# Nanobody mutants against Sm protein F

Target, Sm protein F (the sequence may be one domain of it): MAATMPINPKPFLNGLTGKPVMVKLKWGHEYKGYLVSVDGYMNLQLANTEEHIDGNCTGNLGEVLIRCNNVMYIRGVEEEDEEGEMKD
Starting design, a nanobody (VHH), numbered sequentially along the chain and not by an antibody scheme: QVQLQESGGGLVQPGGSLTLSCAASGYIDDIQFDGWFRQAPGKENEGVAAINVEDGSTTYADSVKGRFTISRDNAKDTVYLRMNSLKPEDTAIYYCASFQYDYEEGVYPFYWGQGTQVTVSS

In silico complex, binder last:
């Protein structure tokens, strides 16, 4: 089982490029935006980035570069606003 | 608040040994694997080793197989990387990571720490 698990983070991060993501920093602030690029040092460039504190949007920062050493985690975010009550 | 903290890096001569530690503070939900990756100067990130939290199974990059050993102390939520027969090529910043095996559309988070420097030189 463990032998089939990838040990390189690159495939995970490549799969998120061009998608909305949430990045949480080590001090707890979160940044929601589109992942534009990931460099070889795992630094993250986001676009249309909102700052979230305690679950609340507290500002729109536009384009943001996040240094790898400040990141607690990254995850994908499902696109819900265009799929609310009205579908298709 | 969840954080991963690496320690144990340093300067060592070729052929030497080091053991890195990674302690998790706080609660990490739905994590199946702990692992290590590294960033050498001028090179891309490289996965080094991973361990399954549930069954203890391990996997290693070919470049470190037979020299490095990953292990986990579940009582302390601490992951170790024992590095033997170190070479100059092992010089890098080493990051521990905690992650889910199945990256279903990227829903599950991928955690990593701030890194610890390992330098192997004569």
């Amino acid at each position: 089982m463990a032998a089939t698990m990838p040990i390189n983070p690159k495939p995970f991060l490549n799969g998120l490029t061009g998608k909305p993501v949430m990045v949480k920093l080590k001090w707890g602030h979160e940044y929601k935006g589109y992942l534009v690029s990931v460099d070889g040092y795992m630094n993250l460039q986001l676009a249309n980035t909102e700052e979230h504190i305690d679950g609340n949007c507290t500002g729109n920062l536009g384009e943001v570069l996040i240094r790898c050493n400040n990141v607690m985690y990254i995850r994908g975010v499902e696109e819900e606003d265009e799929e609310g009550e009205m579908k298709d | 608040q969840v954080q991963l903290q690496e320690s144990g890096g340093g300067l060592v001569q070729p052929g030497g040994s080091l053991t890195l530690s990674c302690a998790a503070s706080g609660y990490i939900d739905d994590i199946q694997f702990d692992g290590w990756f590294r960033q050498a100067p001028g090179k891309e990130n490289e996965g080094v080793a991973a361990i399954n939290v549930e069954d203890g199974s391990t996997t290693y990059a070919d470049s470190v197989k037979g020299r490095f050993t990953i292990s986990r102390d579940n009582a302390k939520d601490t992951v170790y990387l024992r590095m033997n027969s170190l070479k100059p090529e092992d010089t890098a910043i080493y990051y521990c990571a905690s992650f889910q095996y199945d990256y279903e559309e990227g829903v599950y988070p991928f955690y990593w720490g701030q890194g610890t420097q390992v330098t192997v030189s004569s």

Every structure and every binding effect on this page was computed by a model, and none of it should be read as a laboratory result.

1. The entry for S57P, T58I, Y103F and Y111G, made together on the starting design as the first parent, listed its predicted effect on binding as unfavorable. In the parent, the binder's S57 and T58, both in CDR2, had no lasting contact with the target. Its CDR3 residues did more: Y103 lay against the target's F12, and Y111 covered the target's M72 and Y73. The mutant was not placed reliably, so its new contacts cannot be read. Glycine at 111 has no side chain to cover M72 and Y73, which may have hurt, but the replacements came as a set and none can be singled out. The parent stayed.

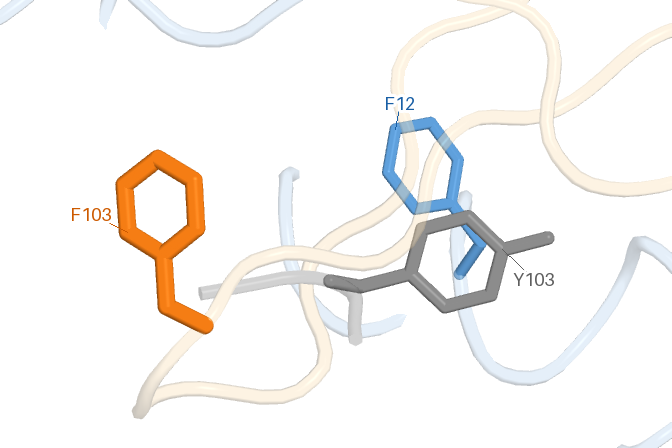
Close-up of Y103F, laid onto the parent's pose, with the old side chain in gray, the new one in orange and the target's F12 in blue. Dashes in these pictures mark polar contacts in a single prediction; some don't hold up in repeat predictions, and the text doesn't count them.

2. Replacement A50P, predicted standing against the parent: matches it. A50 sits in CDR2, and in the parent its small side chain rested on the target's M5. Proline kept that contact and reached the neighboring P6 and I7 as well. Elsewhere, the binder's P109 came to rest on the target's R75, and its Q114 on K26. Proline is nonpolar, like this stretch of the target, which probably explains why it was tolerated. The wider contact brought no predicted gain, however, and the parent was kept.

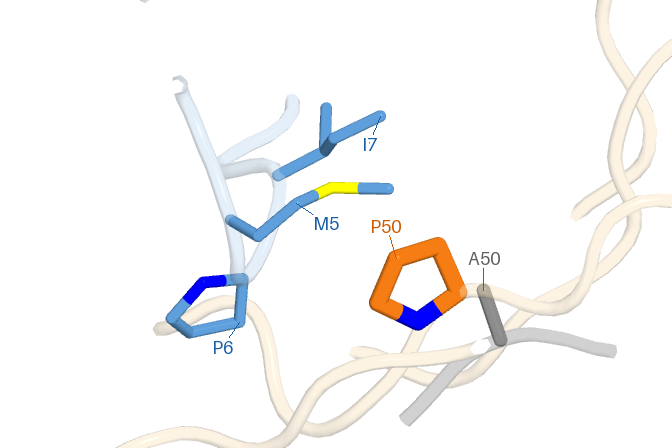
Close-up of A50P, with the target's M5, P6 and I7 drawn.

3. As a variant of the parent, the mutant carrying S57W, T58W, Y103W and F110M was predicted to be a weaker binder of the target. S57 and T58 again started without lasting target contact, and Y103 started against the target's F12. F110, in CDR3, was more deeply involved: its ring packed on the target's P9 and F12, while its backbone hydrogen-bonded with the backbone of I74. No trustworthy pose came out for the mutant, so the fate of these contacts is unknown. Methionine gives up the aromatic ring at 110, a possible cost, though the set does not separate it from the added tryptophans. The parent did not change.

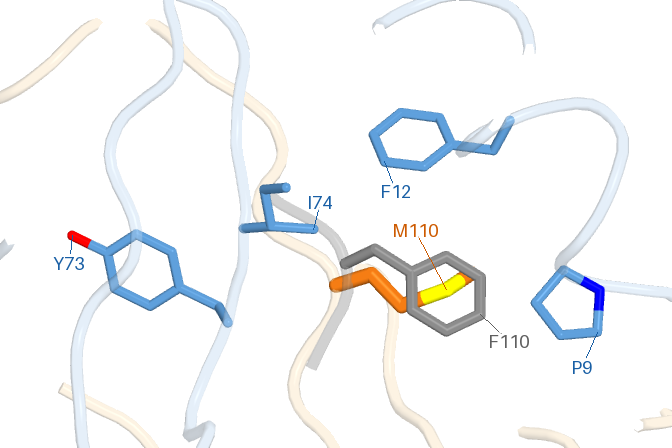
Close-up of F110M, laid onto the parent's pose, with the target's P9, F12, Y73 and I74 drawn.

4. Predicted binding change for T58M, F99Y, Y101D and F110W, made together: none. M58 in CDR2 had no lasting target contact, just like the threonine before it. In CDR3, position 99 moved from a light touch on the target's P6 to a light touch on I7. Y101 had packed on P6, whereas D101 only grazed T4. W110 kept the packing on P9 and F12 and the backbone bond with I74, and added N8. The binder's G42 also gained a backbone hydrogen bond to the target's Y41, and its N45 a hydrogen bond to N8. The contact given up at 101 may have been offset by these gains, but the set cannot show it. The parent was retained.

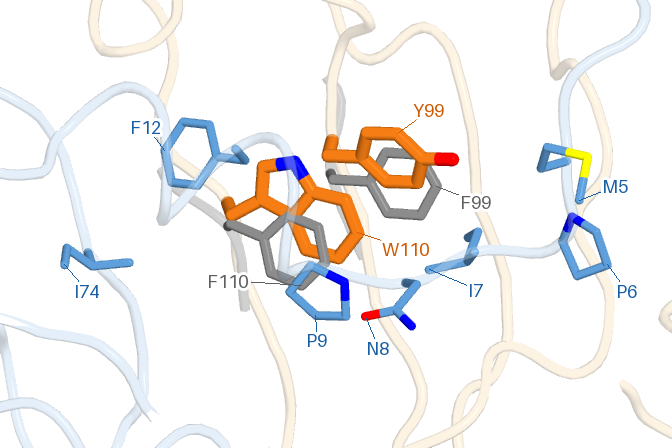
Close-up of F110W and F99Y, with the target's M5, P6, I7, N8, P9, F12 and I74 drawn.

5. The model suggested that F110W, this time alone, left affinity for the target lower than before. The parent's F110 still packed on the target's P9 and F12 and paired through its backbone with I74. With tryptophan as the only replacement, the model did not settle on a dependable pose, so no new contacts can be described. The same residue had held level in mutant 4, so tryptophan is not excluded here. Its extra bulk may need an adjustment elsewhere, but which of the earlier companions supplied one is not known. The parent remained in place.

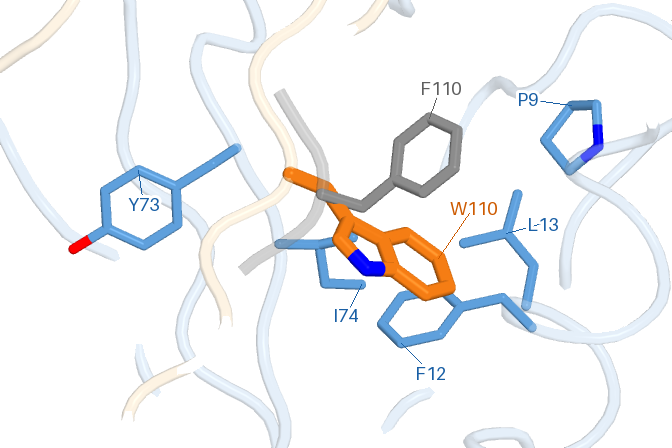
Close-up of F110W, laid onto the parent's pose, with the target's P9, F12, L13, Y73 and I74 drawn.

6. The entry for S57N listed its predicted effect on binding as null. S57, in CDR2, made no lasting contact with the target in the parent, and N57 managed only a light touch on the target's A3. Away from the replacement, the binder's Q1 gained a hydrogen bond to K24, and Q114 came to rest on K26. Serine and asparagine are both polar and fairly small, so a small effect at a position this lightly engaged is unsurprising. The design was not carried forward.

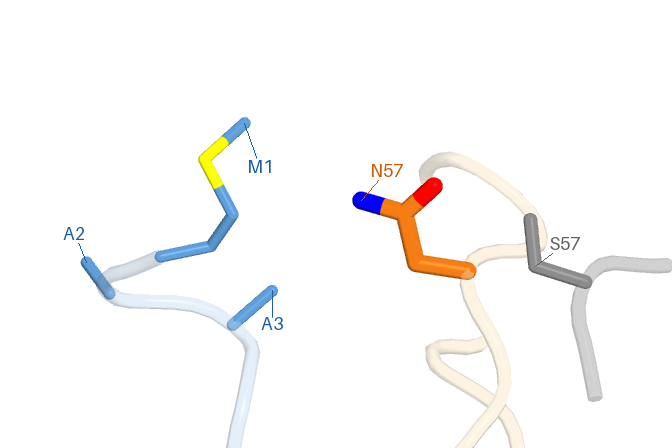
Close-up of S57N, with the target's M1, A2 and A3 drawn.

7. Replacement set F33Q, Y108K, P109E and F110Y, predicted standing against the parent: outperforms it. Q33, in CDR1, only brushed the target's T4 and M5, where phenylalanine had packed on M5. The rest lay in CDR3. K108 kept the light contacts of the old tyrosine with F12, I74 and R75. P109 had packed on the target's Y73, while E109 moved to R75 and formed a salt bridge with it. Y110 kept its predecessor's packing on P9 and F12 and its backbone bond with I74. Nearby, the binder's F99 gained packing on F12, V107 on R75 and Q114 on K26. A negative glutamate beside a positive arginine is a likely contributor, but the set does not isolate it. This mutant became the new parent.

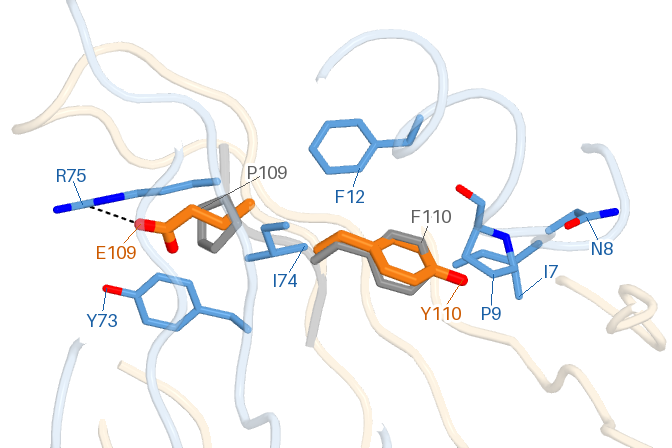
Close-up of F110Y and P109E, with the target's I7, N8, P9, F12, Y73, I74 and R75 drawn.

8. As a variant of the new parent, E109L was predicted to be a weaker binder of the target. E109, in CDR3, had packed on the target's R75 and held a salt bridge with it. L109 still packed on R75 and added Y73, but it could not keep the salt bridge. The binder's framework residue Y95 also lost its packing on C68. Leucine is greasy and uncharged, which probably makes it a poor partner for a charged arginine. The parent with E109 was kept.

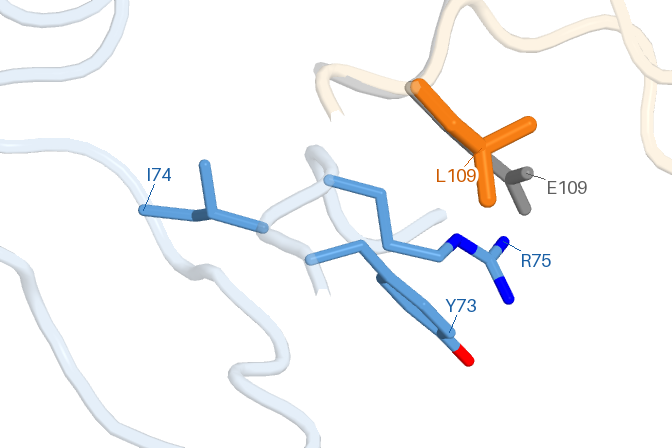
Close-up of E109L, with the target's Y73, I74 and R75 drawn.

9. Predicted binding change for Y110T: decrease. In the parent, the ring of Y110 packed on the target's P9 and F12, and its backbone bonded with that of I74. T110 kept the backbone bond and the contact with F12 but lost P9. The binder's F99 shifted from F12 to I7 and P9, Q3 gained packing on M72, and V107 let go of R75. Threonine is smaller than tyrosine and has no ring, so it likely fills this greasy patch less well. The parent stayed as it was.

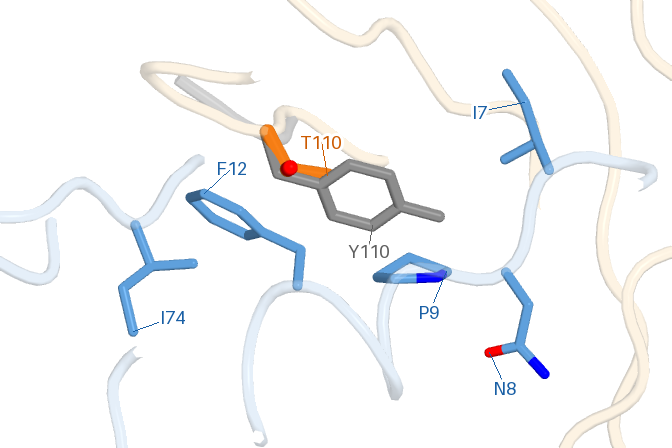
Close-up of Y110T, with the target's I7, N8, P9, F12 and I74 drawn.

10. The model suggested that G106Y left affinity for the target lower than before. G106 lies in CDR3 and had no lasting target contact in this parent. Y106 had none either, and no other contact was seen to change. The contacts therefore do not explain the drop. The parent was unchanged.

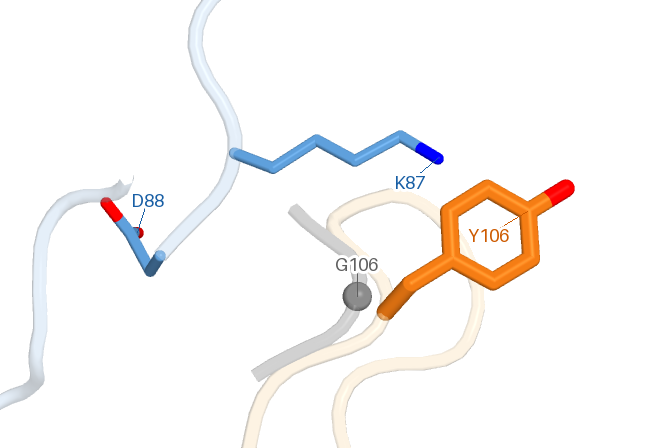
Close-up of G106Y, with the target's K87 and D88 drawn.

11. The entry for E109S listed its predicted effect on binding as null. The parent's E109 had packed on the target's R75 and formed a salt bridge with it. S109 gave up both and only skimmed I74 and R75. Losing the salt bridge therefore cannot by itself account for the weaker result with leucine in mutant 8. Serine, though uncharged, is polar, and that may be enough to sit comfortably beside the arginine. The parent kept its glutamate.

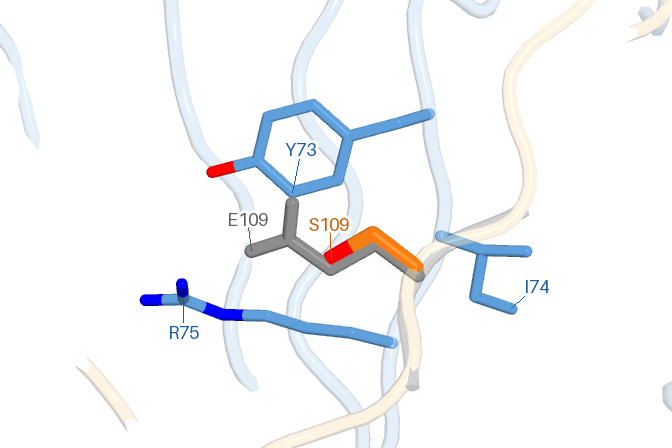
Close-up of E109S, with the target's Y73, I74 and R75 drawn.

12. Replacement K108W, predicted standing against the parent: matches it. K108, in CDR3, touched the target's F12, I74 and R75 only lightly. W108 did the same and added an equally light touch on G76. A much larger aromatic side chain thus found little more to hold, which probably explains the flat outcome. Lysine stayed in the parent.

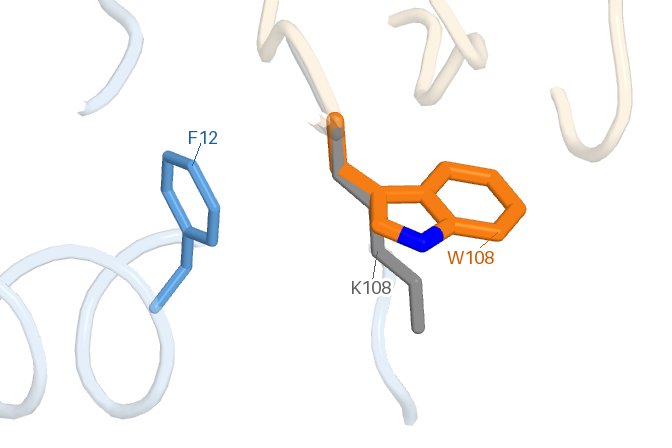
Close-up of K108W, with the target's F12 drawn.

13. As a variant of the parent, A50I was predicted to be a weaker binder of the target. A50, in CDR2, lightly touched the target's M5 and I7, while I50 packed firmly on M5, P6 and I7. Meanwhile the binder's N45 lost its backbone bond with G40, and V107 its packing on R75. Those losses may have outweighed the local gain, but the contacts do not settle it, since proline had reached the same residues in mutant 2 without a predicted change. Alanine was kept in the parent.

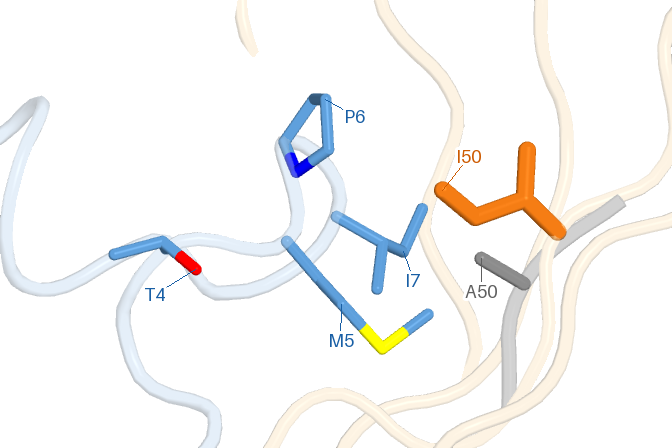
Close-up of A50I, with the target's T4, M5, P6 and I7 drawn.

14. Predicted binding change for D34W: increase. D34, in CDR1, had no lasting contact with the target, and W34 lightly touched I7. The side chains of the binder's Q39 and Y110 gained hydrogen bonds to the backbone of the target's Y41 and N8, respectively, while N45 lost its backbone bond with G40. Trading a charged side chain for a large aromatic one probably suits the nonpolar I7, though so light a touch is unlikely to be the whole explanation. This mutant became the parent.

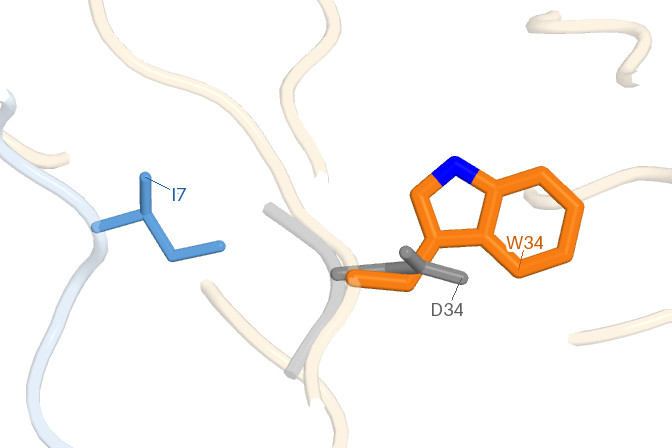
Close-up of D34W, with the target's I7 drawn.

15. The model suggested that N52A left affinity for the target far higher than before. N52, in CDR2, had only grazed the target's T4, whereas A52 packed on A2 and A3. The neighboring S57 joined in, packing on A2 and hydrogen-bonding through its side chain to the backbone of A3. A49 gained a backbone bond with I7, although A50 lost its packing there. A small nonpolar side chain is a natural match for the target's alanines, and that is the likeliest reason for the gain. The mutant was carried forward as the new parent.

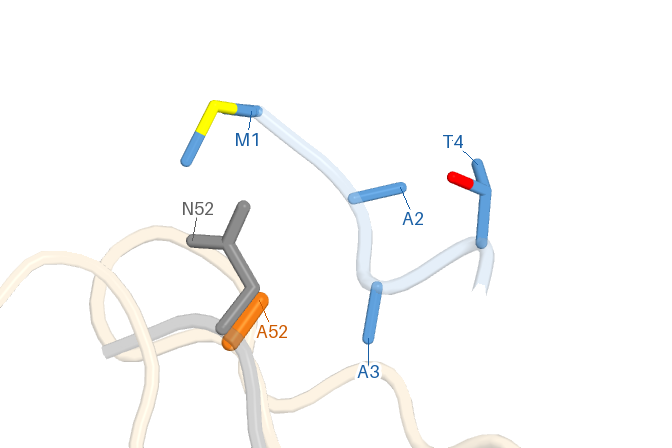
Close-up of N52A, with the target's M1, A2, A3 and T4 drawn.

16. The entry for V107F listed its predicted effect on binding as strongly unfavorable. V107, in CDR3, packed on the target's R75, and F107 did so too. The losses lay elsewhere: A49 dropped its backbone bond with I7, S57 its packing on A2, and W112 its packing on L13, while A50 regained I7. The larger phenylalanine may have disturbed how the rest of the binder settled. The parent kept its valine.

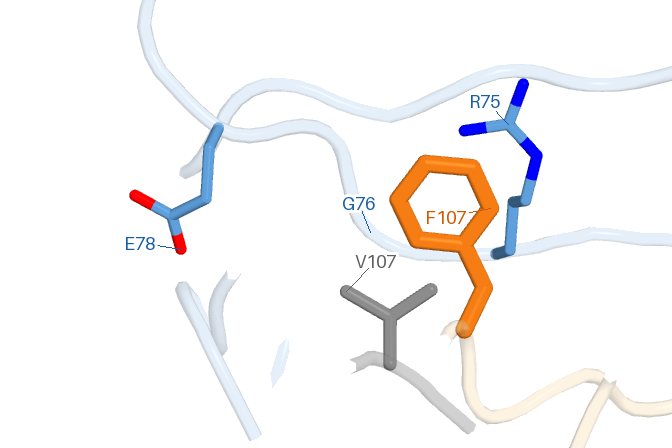
Close-up of V107F, with the target's R75, G76 and E78 drawn.

17. Replacement set G35E, D55W, V107Y and Y111W, predicted standing against the parent: underperforms it by a wide margin. E35, in CDR1, touched the target's P6 and I7 lightly, where glycine had touched I7. In CDR2, D55 had packed on A2, but W55 found no lasting contact. In CDR3, Y107 stayed on R75, gained a hydrogen bond to it and reached G76, while W111 packed on M72 and Y73 as the tyrosine had. Q33 gained packing on M5, T59 on I7, and E44 a salt bridge with K10. Against that, Q1 let go of Y73, and A49 lost its backbone bond with I7. Bulk at 107 may again have been costly, but the set does not isolate it. The parent was left unchanged.

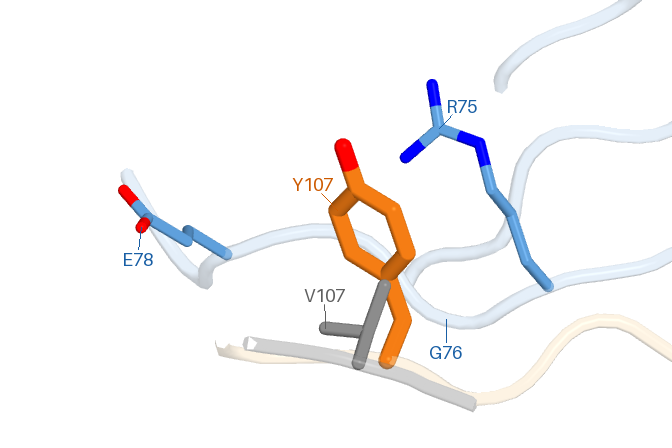
Close-up of V107Y, with the target's R75, G76 and E78 drawn.

The best design overall was therefore mutant 15, which carries F33Q, D34W, N52A, Y108K, P109E and F110Y and is predicted to bind far better than the starting design.

Final design: QVQLQESGGGLVQPGGSLTLSCAASGYIDDIQQWGWFRQAPGKENEGVAAIAVEDGSTTYADSVKGRFTISRDNAKDTVYLRMNSLKPEDTAIYYCASFQYDYEEGVKEYYWGQGTQVTVSS

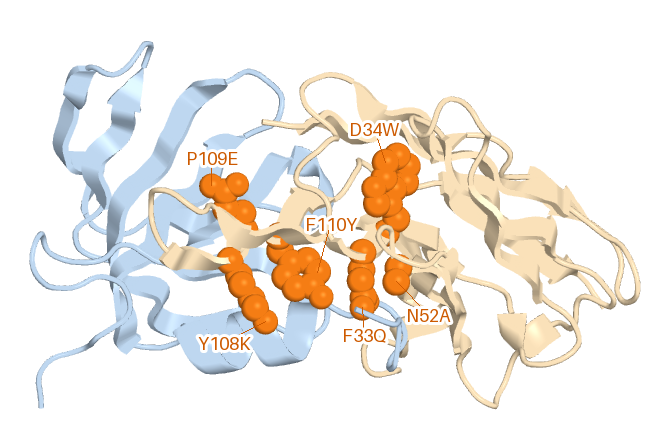
The whole final complex, with the target in pale blue, the binder in pale orange and the side chains that differ from the start as orange spheres.

For this target, the predictions favor a binder that meets the N-terminal stretch, A2 to F12, with side chains matched in size to each part of it. Against A2 and A3, a small nonpolar residue at 52 had the clearest support, with a small polar one at 57 beside it. Position 50 is best left as alanine: proline was tolerated and isoleucine was not. At 34, tryptophan was preferred to aspartate.

Position 110 wants an aromatic ring against P9 and F12. Phenylalanine and tyrosine both served, threonine was weaker, and tryptophan gave mixed results. Near R75, position 109 did well with glutamate and equally well with serine, so the advice is to stay polar and avoid leucine, not to insist on a salt bridge. Position 108 is forgiving, as lysine and tryptophan came out level.

Valine at 107 is worth keeping. Phenylalanine there was strongly disfavored, and tyrosine appeared in a set that fared just as badly. Glycine at 106 should also stay, although the contacts do not show why. Y111 covers M72 and Y73, and both sets that replaced it did worse, but neither isolates its role. W112, which packs across P9, L13, M42, C68, V71 and I74, was never replaced, so its importance is inferred from its contacts alone.